# Fitting a helical minibinder to a bacterial acyltransferase

How can a pair of helices grip a surface made of strands and loops? This site on a bacterial acyltransferase mixes nonpolar side chains with charged residues and exposed backbone. Covering the nonpolar parts is generally favorable, but every polar group that loses its water needs a new partner.

Target sequence: MSFAKGIDIRSPHLVEIGHHVSFGKNFTCEVDVRIGNHVLVSSNVSFIGKDHPFEDPSTTVYEAARLDNSFVEVGSDVLIGFGSIIVGSVRVGDGCIIGAGSVVVQDLPPYTVCAGVPAKPIRPRYRHSSEGELQPESPPERVD

Starting binder sequence: MNLSEDEIEFLRPALRFMRILRDLAKTGDGFFQEQYDVLVAEVAEQFPGLPSEEAVEAYLAAQ

Here is the predicted structure of the unmutated complex.
Amino acid sequence: MSFAKGIDIRSPHLVEIGHHVSFGKNFTCEVDVRIGNHVLVSSNVSFIGKDHPFEDPSTTVYEAARLDNSFVEVGSDVLIGFGSIIVGSVRVGDGCIIGAGSVVVQDLPPYTVCAGVPAKPIRPRYRHSSEGELQPESPPERVD
Amino acid sequence: MNLSEDEIEFLRPALRFMRILRDLAKTGDGFFQEQYDVLVAEVAEQFPGLPSEEAVEAYLAAQ
């Protein structure tokens, strides 16, 4: 058995990416990832894990790799804004708009504008105005 | 301008979200206007011939 078996690279073991998903420049991913459809991942976005060796100085690198592998799950119709960092394990709901420069450390509910360090829901993506321009014209289209 | 198929496929969701953010910004919410401006700037930096939503739209319509 080779060195690759235990503590090699922080590369993801599972990558599932749907249709119409685009990545800007300098995207990095160190976790398992699942992304739905119609997602724009802007430039300088990183998906990283929580169970890093330095979180517990008594834990060696190979022990940390043996414990767990984080994941990031992103729904469909999502914008991940420029320069954001997503720290798994988290689930980003369908229709989320994640503001530029955000650090996501918790699950984000669907159809919500989220931003900040740490990122938090700020408001619904669509306001319930009287069916004007903001009315959800189509709930998440089934484009999976 | 002569963009690759991969570059064109990046522009489609970019245009889609530009439109979404612009429509949301009509509520007067500065947050959406800010996110719109950031996305436009990102595209303009990567694609010098496409400095605006209108330029992206026109280019894609010609494809």
């Amino acid at each position: 058995m080779s060195f690759a078996k235990g503590i090699d690279i922080r590369s993801p073991h599972l990558v599932e990416i749907g249709h119409h998903v685009s990545f800007g420049k300098n995207f990095t991913c160190e976790v398992d990832v699942r992304i739905g459809n119609h997602v724009l991942v802007s430039s300088n976005v990183s998906f990283i894990g929580k169970d890093h060796p330095f979180e517990d100085p008594s834990t060696t690198v190979y022990e940390a790799a043996r414990l767990d592998n984080s994941f990031v799950e992103v729904g469909s119709d999502v914008l991940i804004g420029f320069g954001s960092i997503i720290v798994g394990s988290v689930r980003v709901g369908d229709g989320c708009i994640i503001g530029a420069g955000s650090v996501v450390v918790q699950d984000l509910p669907p159809y919500t504008v989220c931003a900040g360090v740490p990122a938090k829901p700020i408001r619904p993506r669509y306001r319930h105005s009287s069916e004007g321009e903001l009315q959800p014209e189509s709930p998440p289209e089934r484009v999976d | 301008m002569n963009l690759s198929e991969d570059e064109i496929e990046f522009l489609r969701p970019a245009l889609r979200f530009m439109r979404i953010l612009r429509d949301l910004a009509k509520t007067g919410d500065g947050f959406f206007q800010e996110q719109y401006d950031v996305l436009v700037a990102e595209v303009a930096e990567q694609f010098p011939g496409l400095p605006s939503e209108e330029a992206v739209e026109a280019y894609l319509a010609a494809q």

All structures here are predicted, and effects on binding come from scoring the modelled interfaces, not from experiment. Each mutant is built on and compared with the baseline, the best design up to that point. Edits always name binder residues, and the partners those residues touch belong to the target.

## The far end of helix 2

What does E42L+Q46H do? The binder's Glu42 hydrogen-bonds to target Ser42 and Ser43 and rests against Phe82, while Gln46 lies against target Lys25 and also bonds to Ser43. The mutant is far inferior by the score, and it cannot be placed reliably on the target. Lost bonds to the serines are a plausible cause, though the two edits cannot be separated.

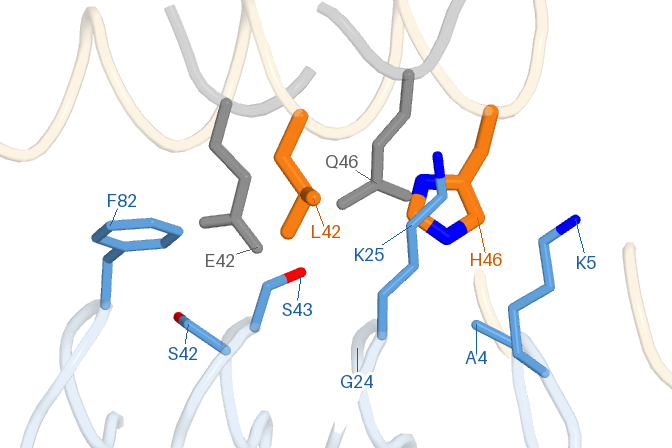
E42L+Q46H beside target Lys25, Ser42, Ser43 and Phe82, with old side chains gray, new ones orange and target residues blue. Each close-up shows one of several predicted models, with close polar atoms joined by dashes; the description keeps to bonds found in a majority of the models.

What about Q46M alone, replacing the glutamine that meets target Lys25 and Ser43? This mutant is expected to be a stronger binder and becomes the baseline. Met46 stays against Lys25 without bonding to Ser43. That bond appears dispensable, and methionine may better suit the hydrocarbon stretch of the lysine.

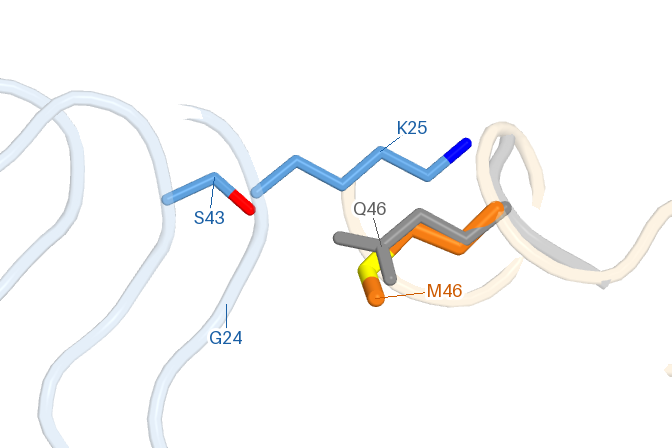
Q46M with target Gly24, Lys25 and Ser43.

How does F31L+E42I fare? In the baseline, binder Phe31 covers target Val113, Ala115 and Ile122, and Glu42 sits against the serines and Phe82, bonding to Ser43. A much weaker binder is expected, with no dependable model of the complex. Both mutants with a nonpolar residue at position 42 do badly, which suggests a need for polar bonding there, but each carries a second edit.

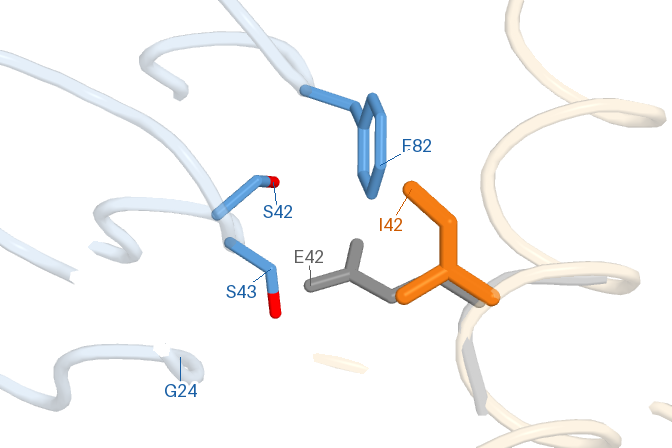
E42I, laid onto the earlier design's pose, near target Ser42, Ser43 and Phe82.

## Around the loop between the helices

What follows from T27G+M46R? Binder Thr27 only grazes target Arg123, and Met46 leans on target Lys25. By the score, the pair is far inferior. Gly27 has no lasting partner, and Arg46 merely brushes target Phe23 and Gly24. Binder Pro13 and Phe31 also lose their contacts with Leu40 and Ile122, respectively. Arginine may be repelled by Lys25, glycine may loosen the end of helix 1, or both may happen.

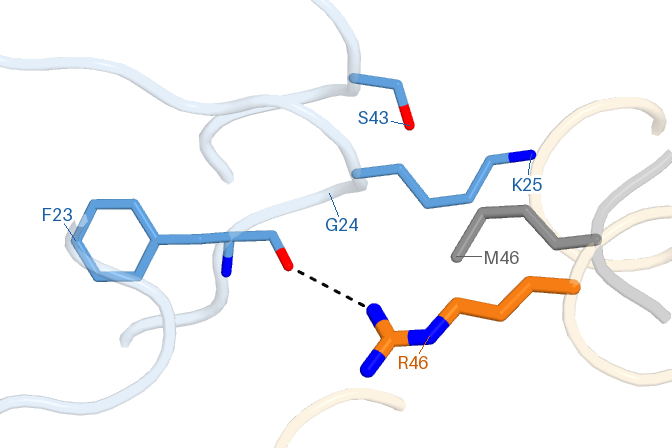
M46R with target Phe23, Gly24 and Lys25.

What happens when F31M replaces the ring lying on target Val113, Ala115 and Ile122? The mutant is expected to bind much more weakly. Met31 keeps only Ile122, so a broad, flat ring probably spans this patch in a way that a thin, flexible chain cannot.

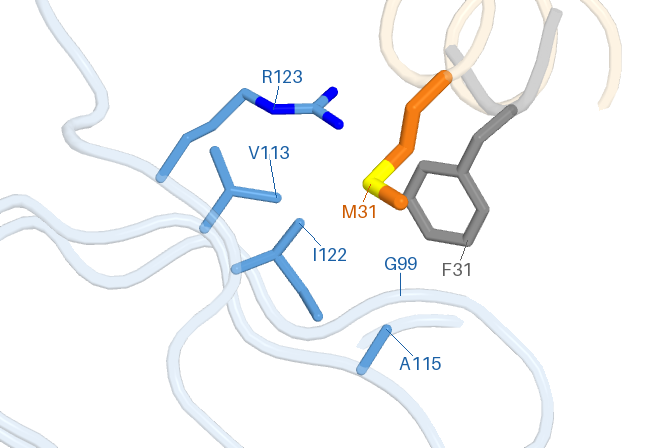
F31M with target Val113, Ala115 and Ile122.

And T27S, which trims a methyl group from the threonine grazing target Arg123? The score is essentially unchanged, and the baseline stands. Ser27 makes only glancing contact with target Arg123 and Arg127, so the methyl seems to matter little.

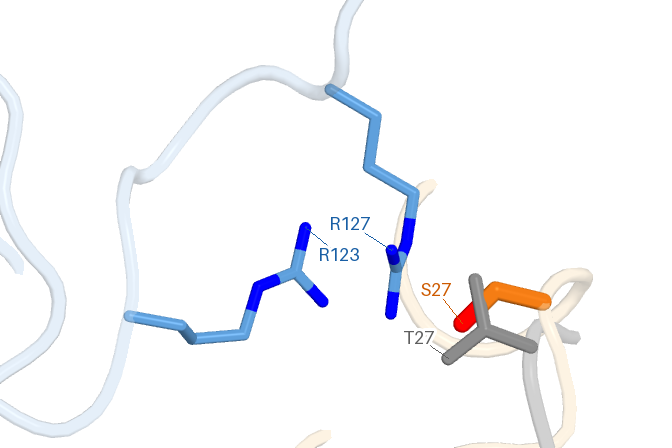
T27S near target Arg123 and Arg127.

## The middle of the interface

What is the effect of F17H, where the binder's phenylalanine sits on target Leu40, Val78 and Leu79? This mutant is far inferior by the score, and its position on the target becomes uncertain. Histidine keeps a ring, but a smaller, polar one that is probably costly to bury among these hydrocarbon side chains.

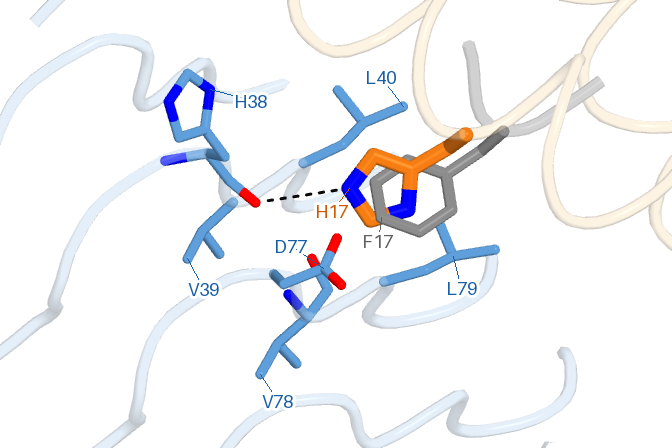
F17H with target Leu40, Val78 and Leu79.

How does P13N+T27S compare? Binder Pro13 rests on target Leu40, and Thr27 still skims target Arg123. The prediction is a stronger binder, and both edits enter the baseline. Asn13 keeps the Leu40 contact while hydrogen-bonding to target Ser22 and the backbone of His20 and Val39. Binder Glu9 now touches and bonds to His20 too, whereas Ser27 has no steady partner. Since T27S alone is neutral, P13N probably supplies the gain, with an amide that can donate and accept hydrogen bonds as proline's ring cannot.

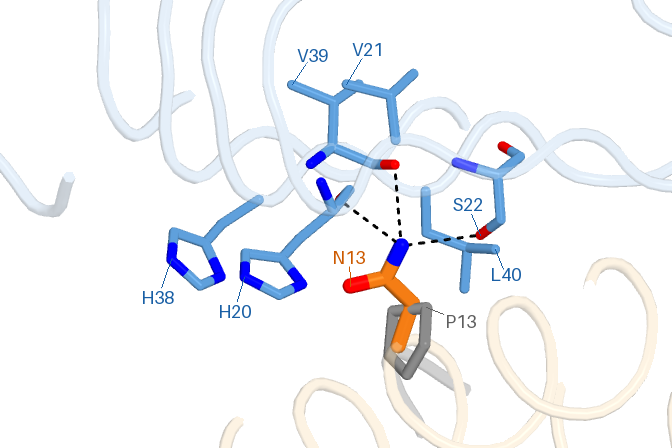
P13N with target His20, Ser22, Val39 and Leu40.

What comes of I8K+V38I? Binder Ile8 has no regular contact with the target, and Val38 just reaches target Phe82 and Ala100. The mutant scores about level with the baseline and is not kept. Lys8 remains unengaged and Ile38 settles against Ala100, a small addition that apparently counts for little.

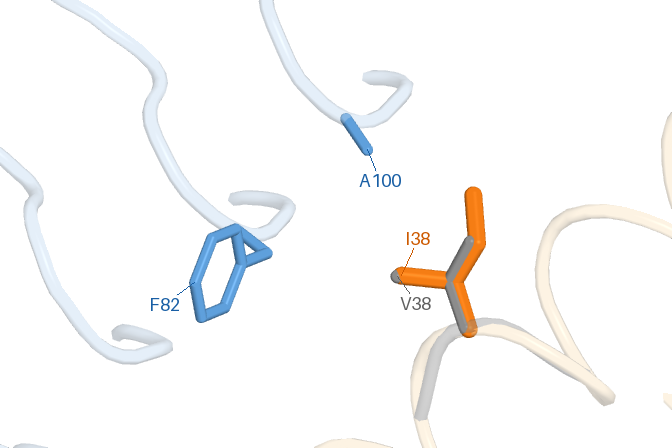
V38I near target Phe82 and Ala100.

What if F17M puts a flexible, nonpolar chain in place of the ring on target Leu40, Val78 and Leu79? Weaker binding is expected. Met17 reaches the leucines but misses Val78. Binder Asn13 also loses its bond to Val39, and Glu9 no longer lies against His20. The ring may both fill this patch and position helix 1 for its polar contacts.

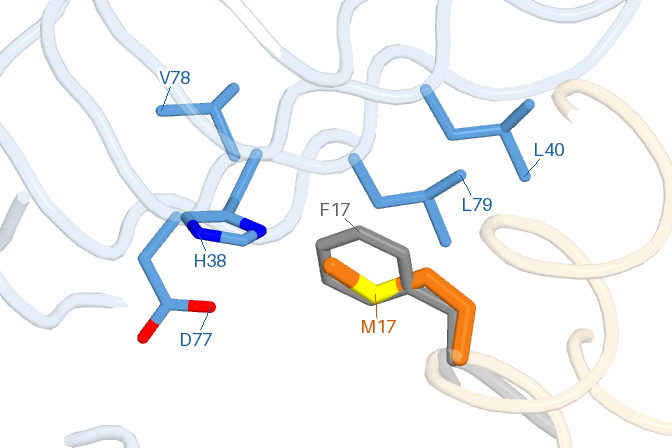
F17M with target Leu40, Val78 and Leu79.

Where does F10W+F17I lead? Binder Phe10 covers target Ser22, Phe23, Gly24 and Leu40, adjoining the Leu40, Val78 and Leu79 patch under Phe17. The result is far inferior by the score, with no trustworthy bound arrangement. Losing the phenyl ring at position 17 fits the earlier setbacks there, although the bulk of tryptophan could also contribute.

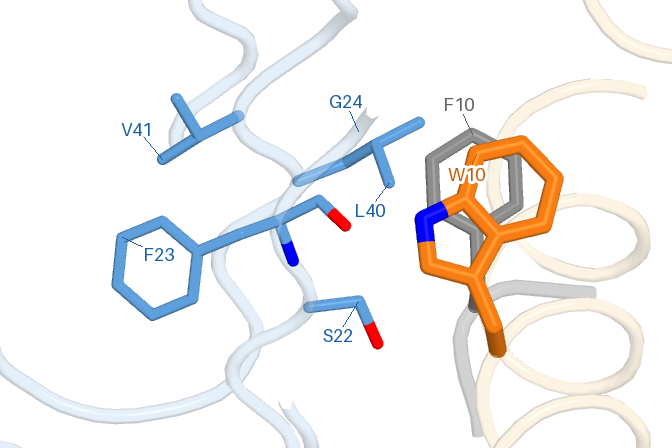
F10W with target Ser22, Phe23, Gly24 and Leu40.

What does L39I change, by moving the branch point of a binder side chain that touches target Leu40? Predicted binding is about the same, so Leu39 stays. Ile39 meets target Leu79 instead, binder Val38 gains contact with Phe82 and Ala100, and binder Asp6 reaches Ser2. These extra contacts bring no clear advantage.

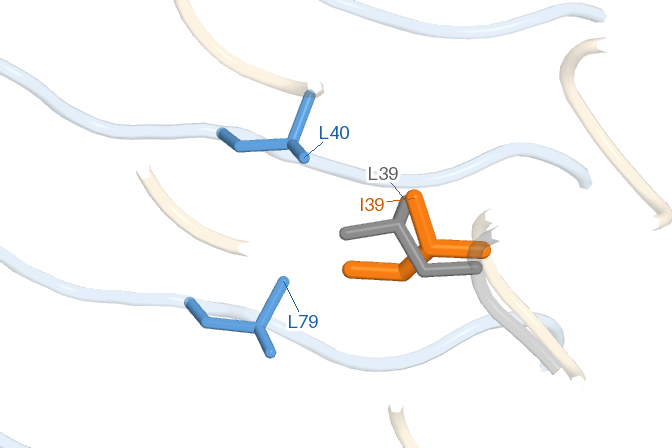
L39I with target Leu40 and Leu79.

How about R16K+L39Y? Binder Arg16 forms a salt bridge with target Asp77, close to the like-charged Arg125, and Leu39 touches target Leu40. This mutant is expected to be a far weaker binder, and no reliable pose emerges. Lysine retains the charge but has less reach, while tyrosine may crowd the interface. Either edit could be responsible.

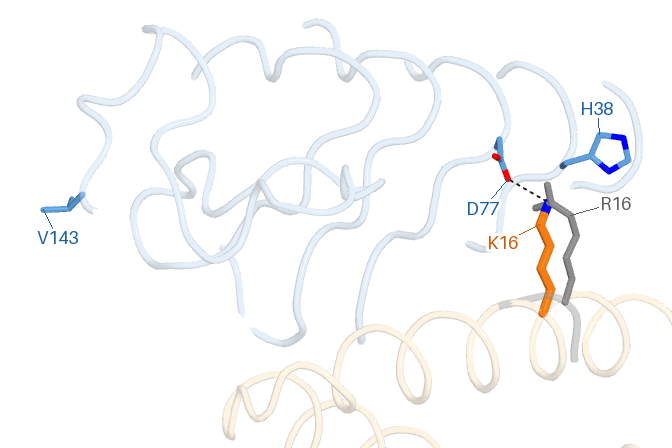
R16K with target His38 and Asp77.

## Facing the target's later strands and loops

What does F32W+M46Q bring? Binder Phe32 lies on target Val113 and Arg123, and Met46 on target Lys25. The mutant is inferior by the score. Trp32 touches Ile97 and Val113, and Gln46 recovers its bond to Ser43, but binder Leu21 loses Ile97 and Phe31 loses Ile122. The larger ring may displace its neighbors, yet undoing the helpful Q46M could explain the drop by itself.

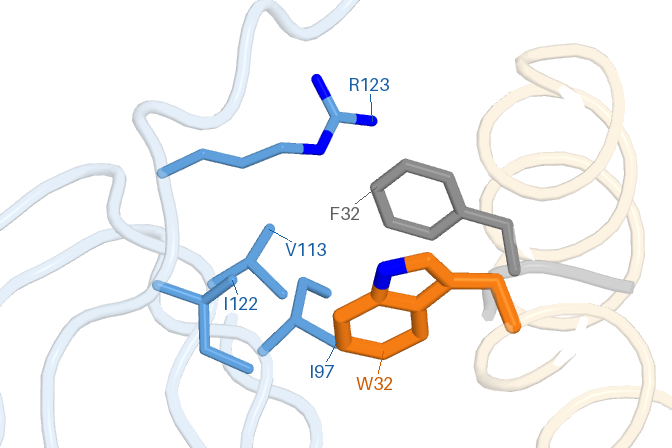
F32W with target Ile97, Val113, Ile122 and Arg123.

What happens with L24R, where the binder's leucine rests against target Arg125? The mutant is superior by the score and becomes the baseline. Arg24 hydrogen-bonds to the backbone of target Pro124 and Arg125 and lies along Arg127, while binder Val38 gains contact with Phe82. Backbone carbonyls are good acceptors for arginine, and these bonds seem to outweigh the nearby like charge.

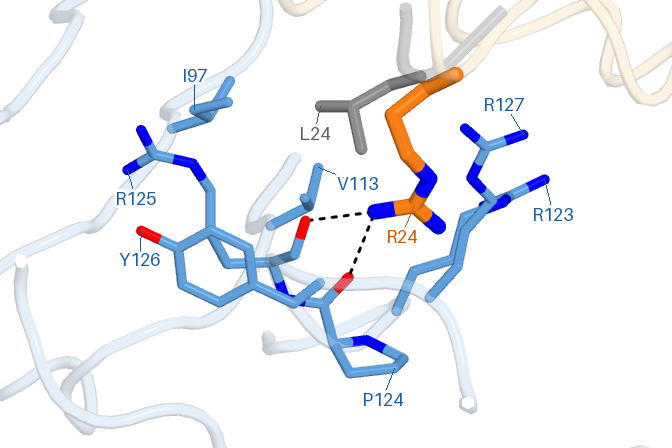
L24R with target Pro124, Arg125, Tyr126 and Arg127.

And if R24V exchanges that arginine, bonded to the target's Pro124 and Arg125 backbone, for a compact, uncharged residue? A weaker binder is expected, so Arg24 stays. Val24 touches target Tyr126, and binder Phe17 gains Asp77 while Val38 loses Phe82. Like leucine, valine has no side-chain donor for the backbone, which likely explains the decline.

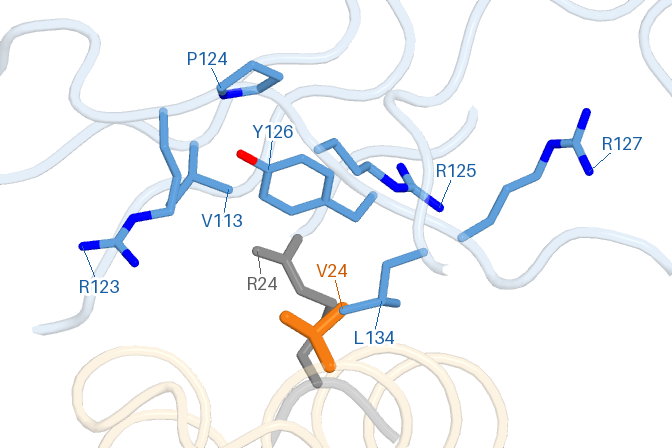
R24V with target Pro124, Arg125, Tyr126 and Arg127.

How does Q35Y perform? Binder Gln35 lies over target Gly99 and bonds to the backbone of Ala100. By the score, this mutant is far inferior. Tyr35 touches target Leu79, Ile97, Ile98 and Gly99 and bonds to the backbone of Gly81 and Ile98. However, the Ala100 bond is gone, and binder Phe31, Val38 and Glu42 lose their packing against Ala115, Phe82 and Ser43, respectively. The bulky ring probably makes its own contacts at the expense of the rest of helix 2.

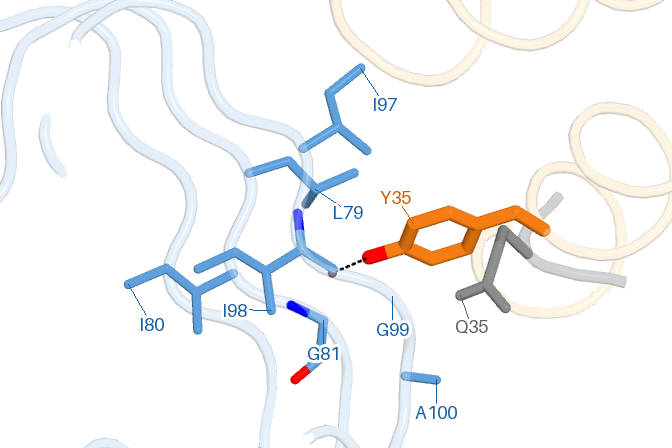
Q35Y with target Leu79, Gly81, Ile97, Ile98, Gly99 and Ala100.

## The interface as a whole

The best design carries P13N+L24R+T27S+Q46M. It is far superior to the start by the score, and its interface is predicted with confidence.

Final binder sequence: MNLSEDEIEFLRNALRFMRILRDRAKSGDGFFQEQYDVLVAEVAEMFPGLPSEEAVEAYLAAQ

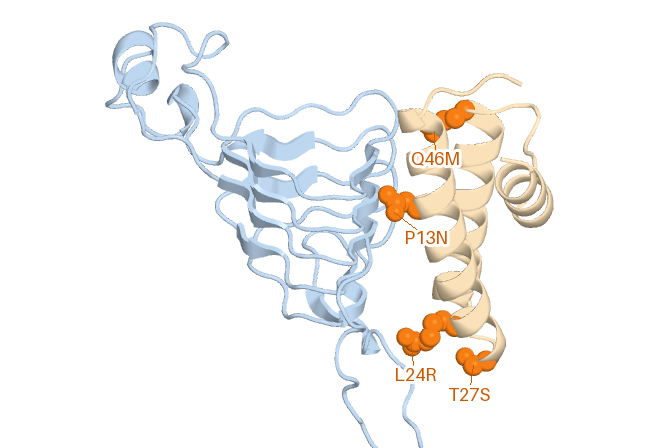
The final complex, with the target pale blue, the binder pale orange and side chains that differ from the start as orange spheres.

The predictions favor phenylalanine at binder position 17, over target Leu40, Val78 and Leu79, and at position 31, over target Val113, Ala115 and Ile122. Binder Phe10, Leu21 and Phe32 extend this nonpolar face, and Met46 suits the flank of target Lys25.

Around that face, they favor side chains that hydrogen-bond to the target's backbone: Asn13 to His20 and Val39, Arg24 to Pro124 and Arg125, and Gln35 to Ala100. The model also retains binder Glu42 at the target's serines and salt bridges from Arg16 to target Asp77 and from Asp29 to target Arg123, though no mutant isolates their value.

Binder positions 8, 27, 38 and 39 tolerate some variation. The predictions argue against flexible or polar substitutes for Phe17, methionine at 31, nonpolar residues at 24 and a bulky ring at 35. Less certainly, they also disfavor nonpolar residues at 42 and a positive charge at 46.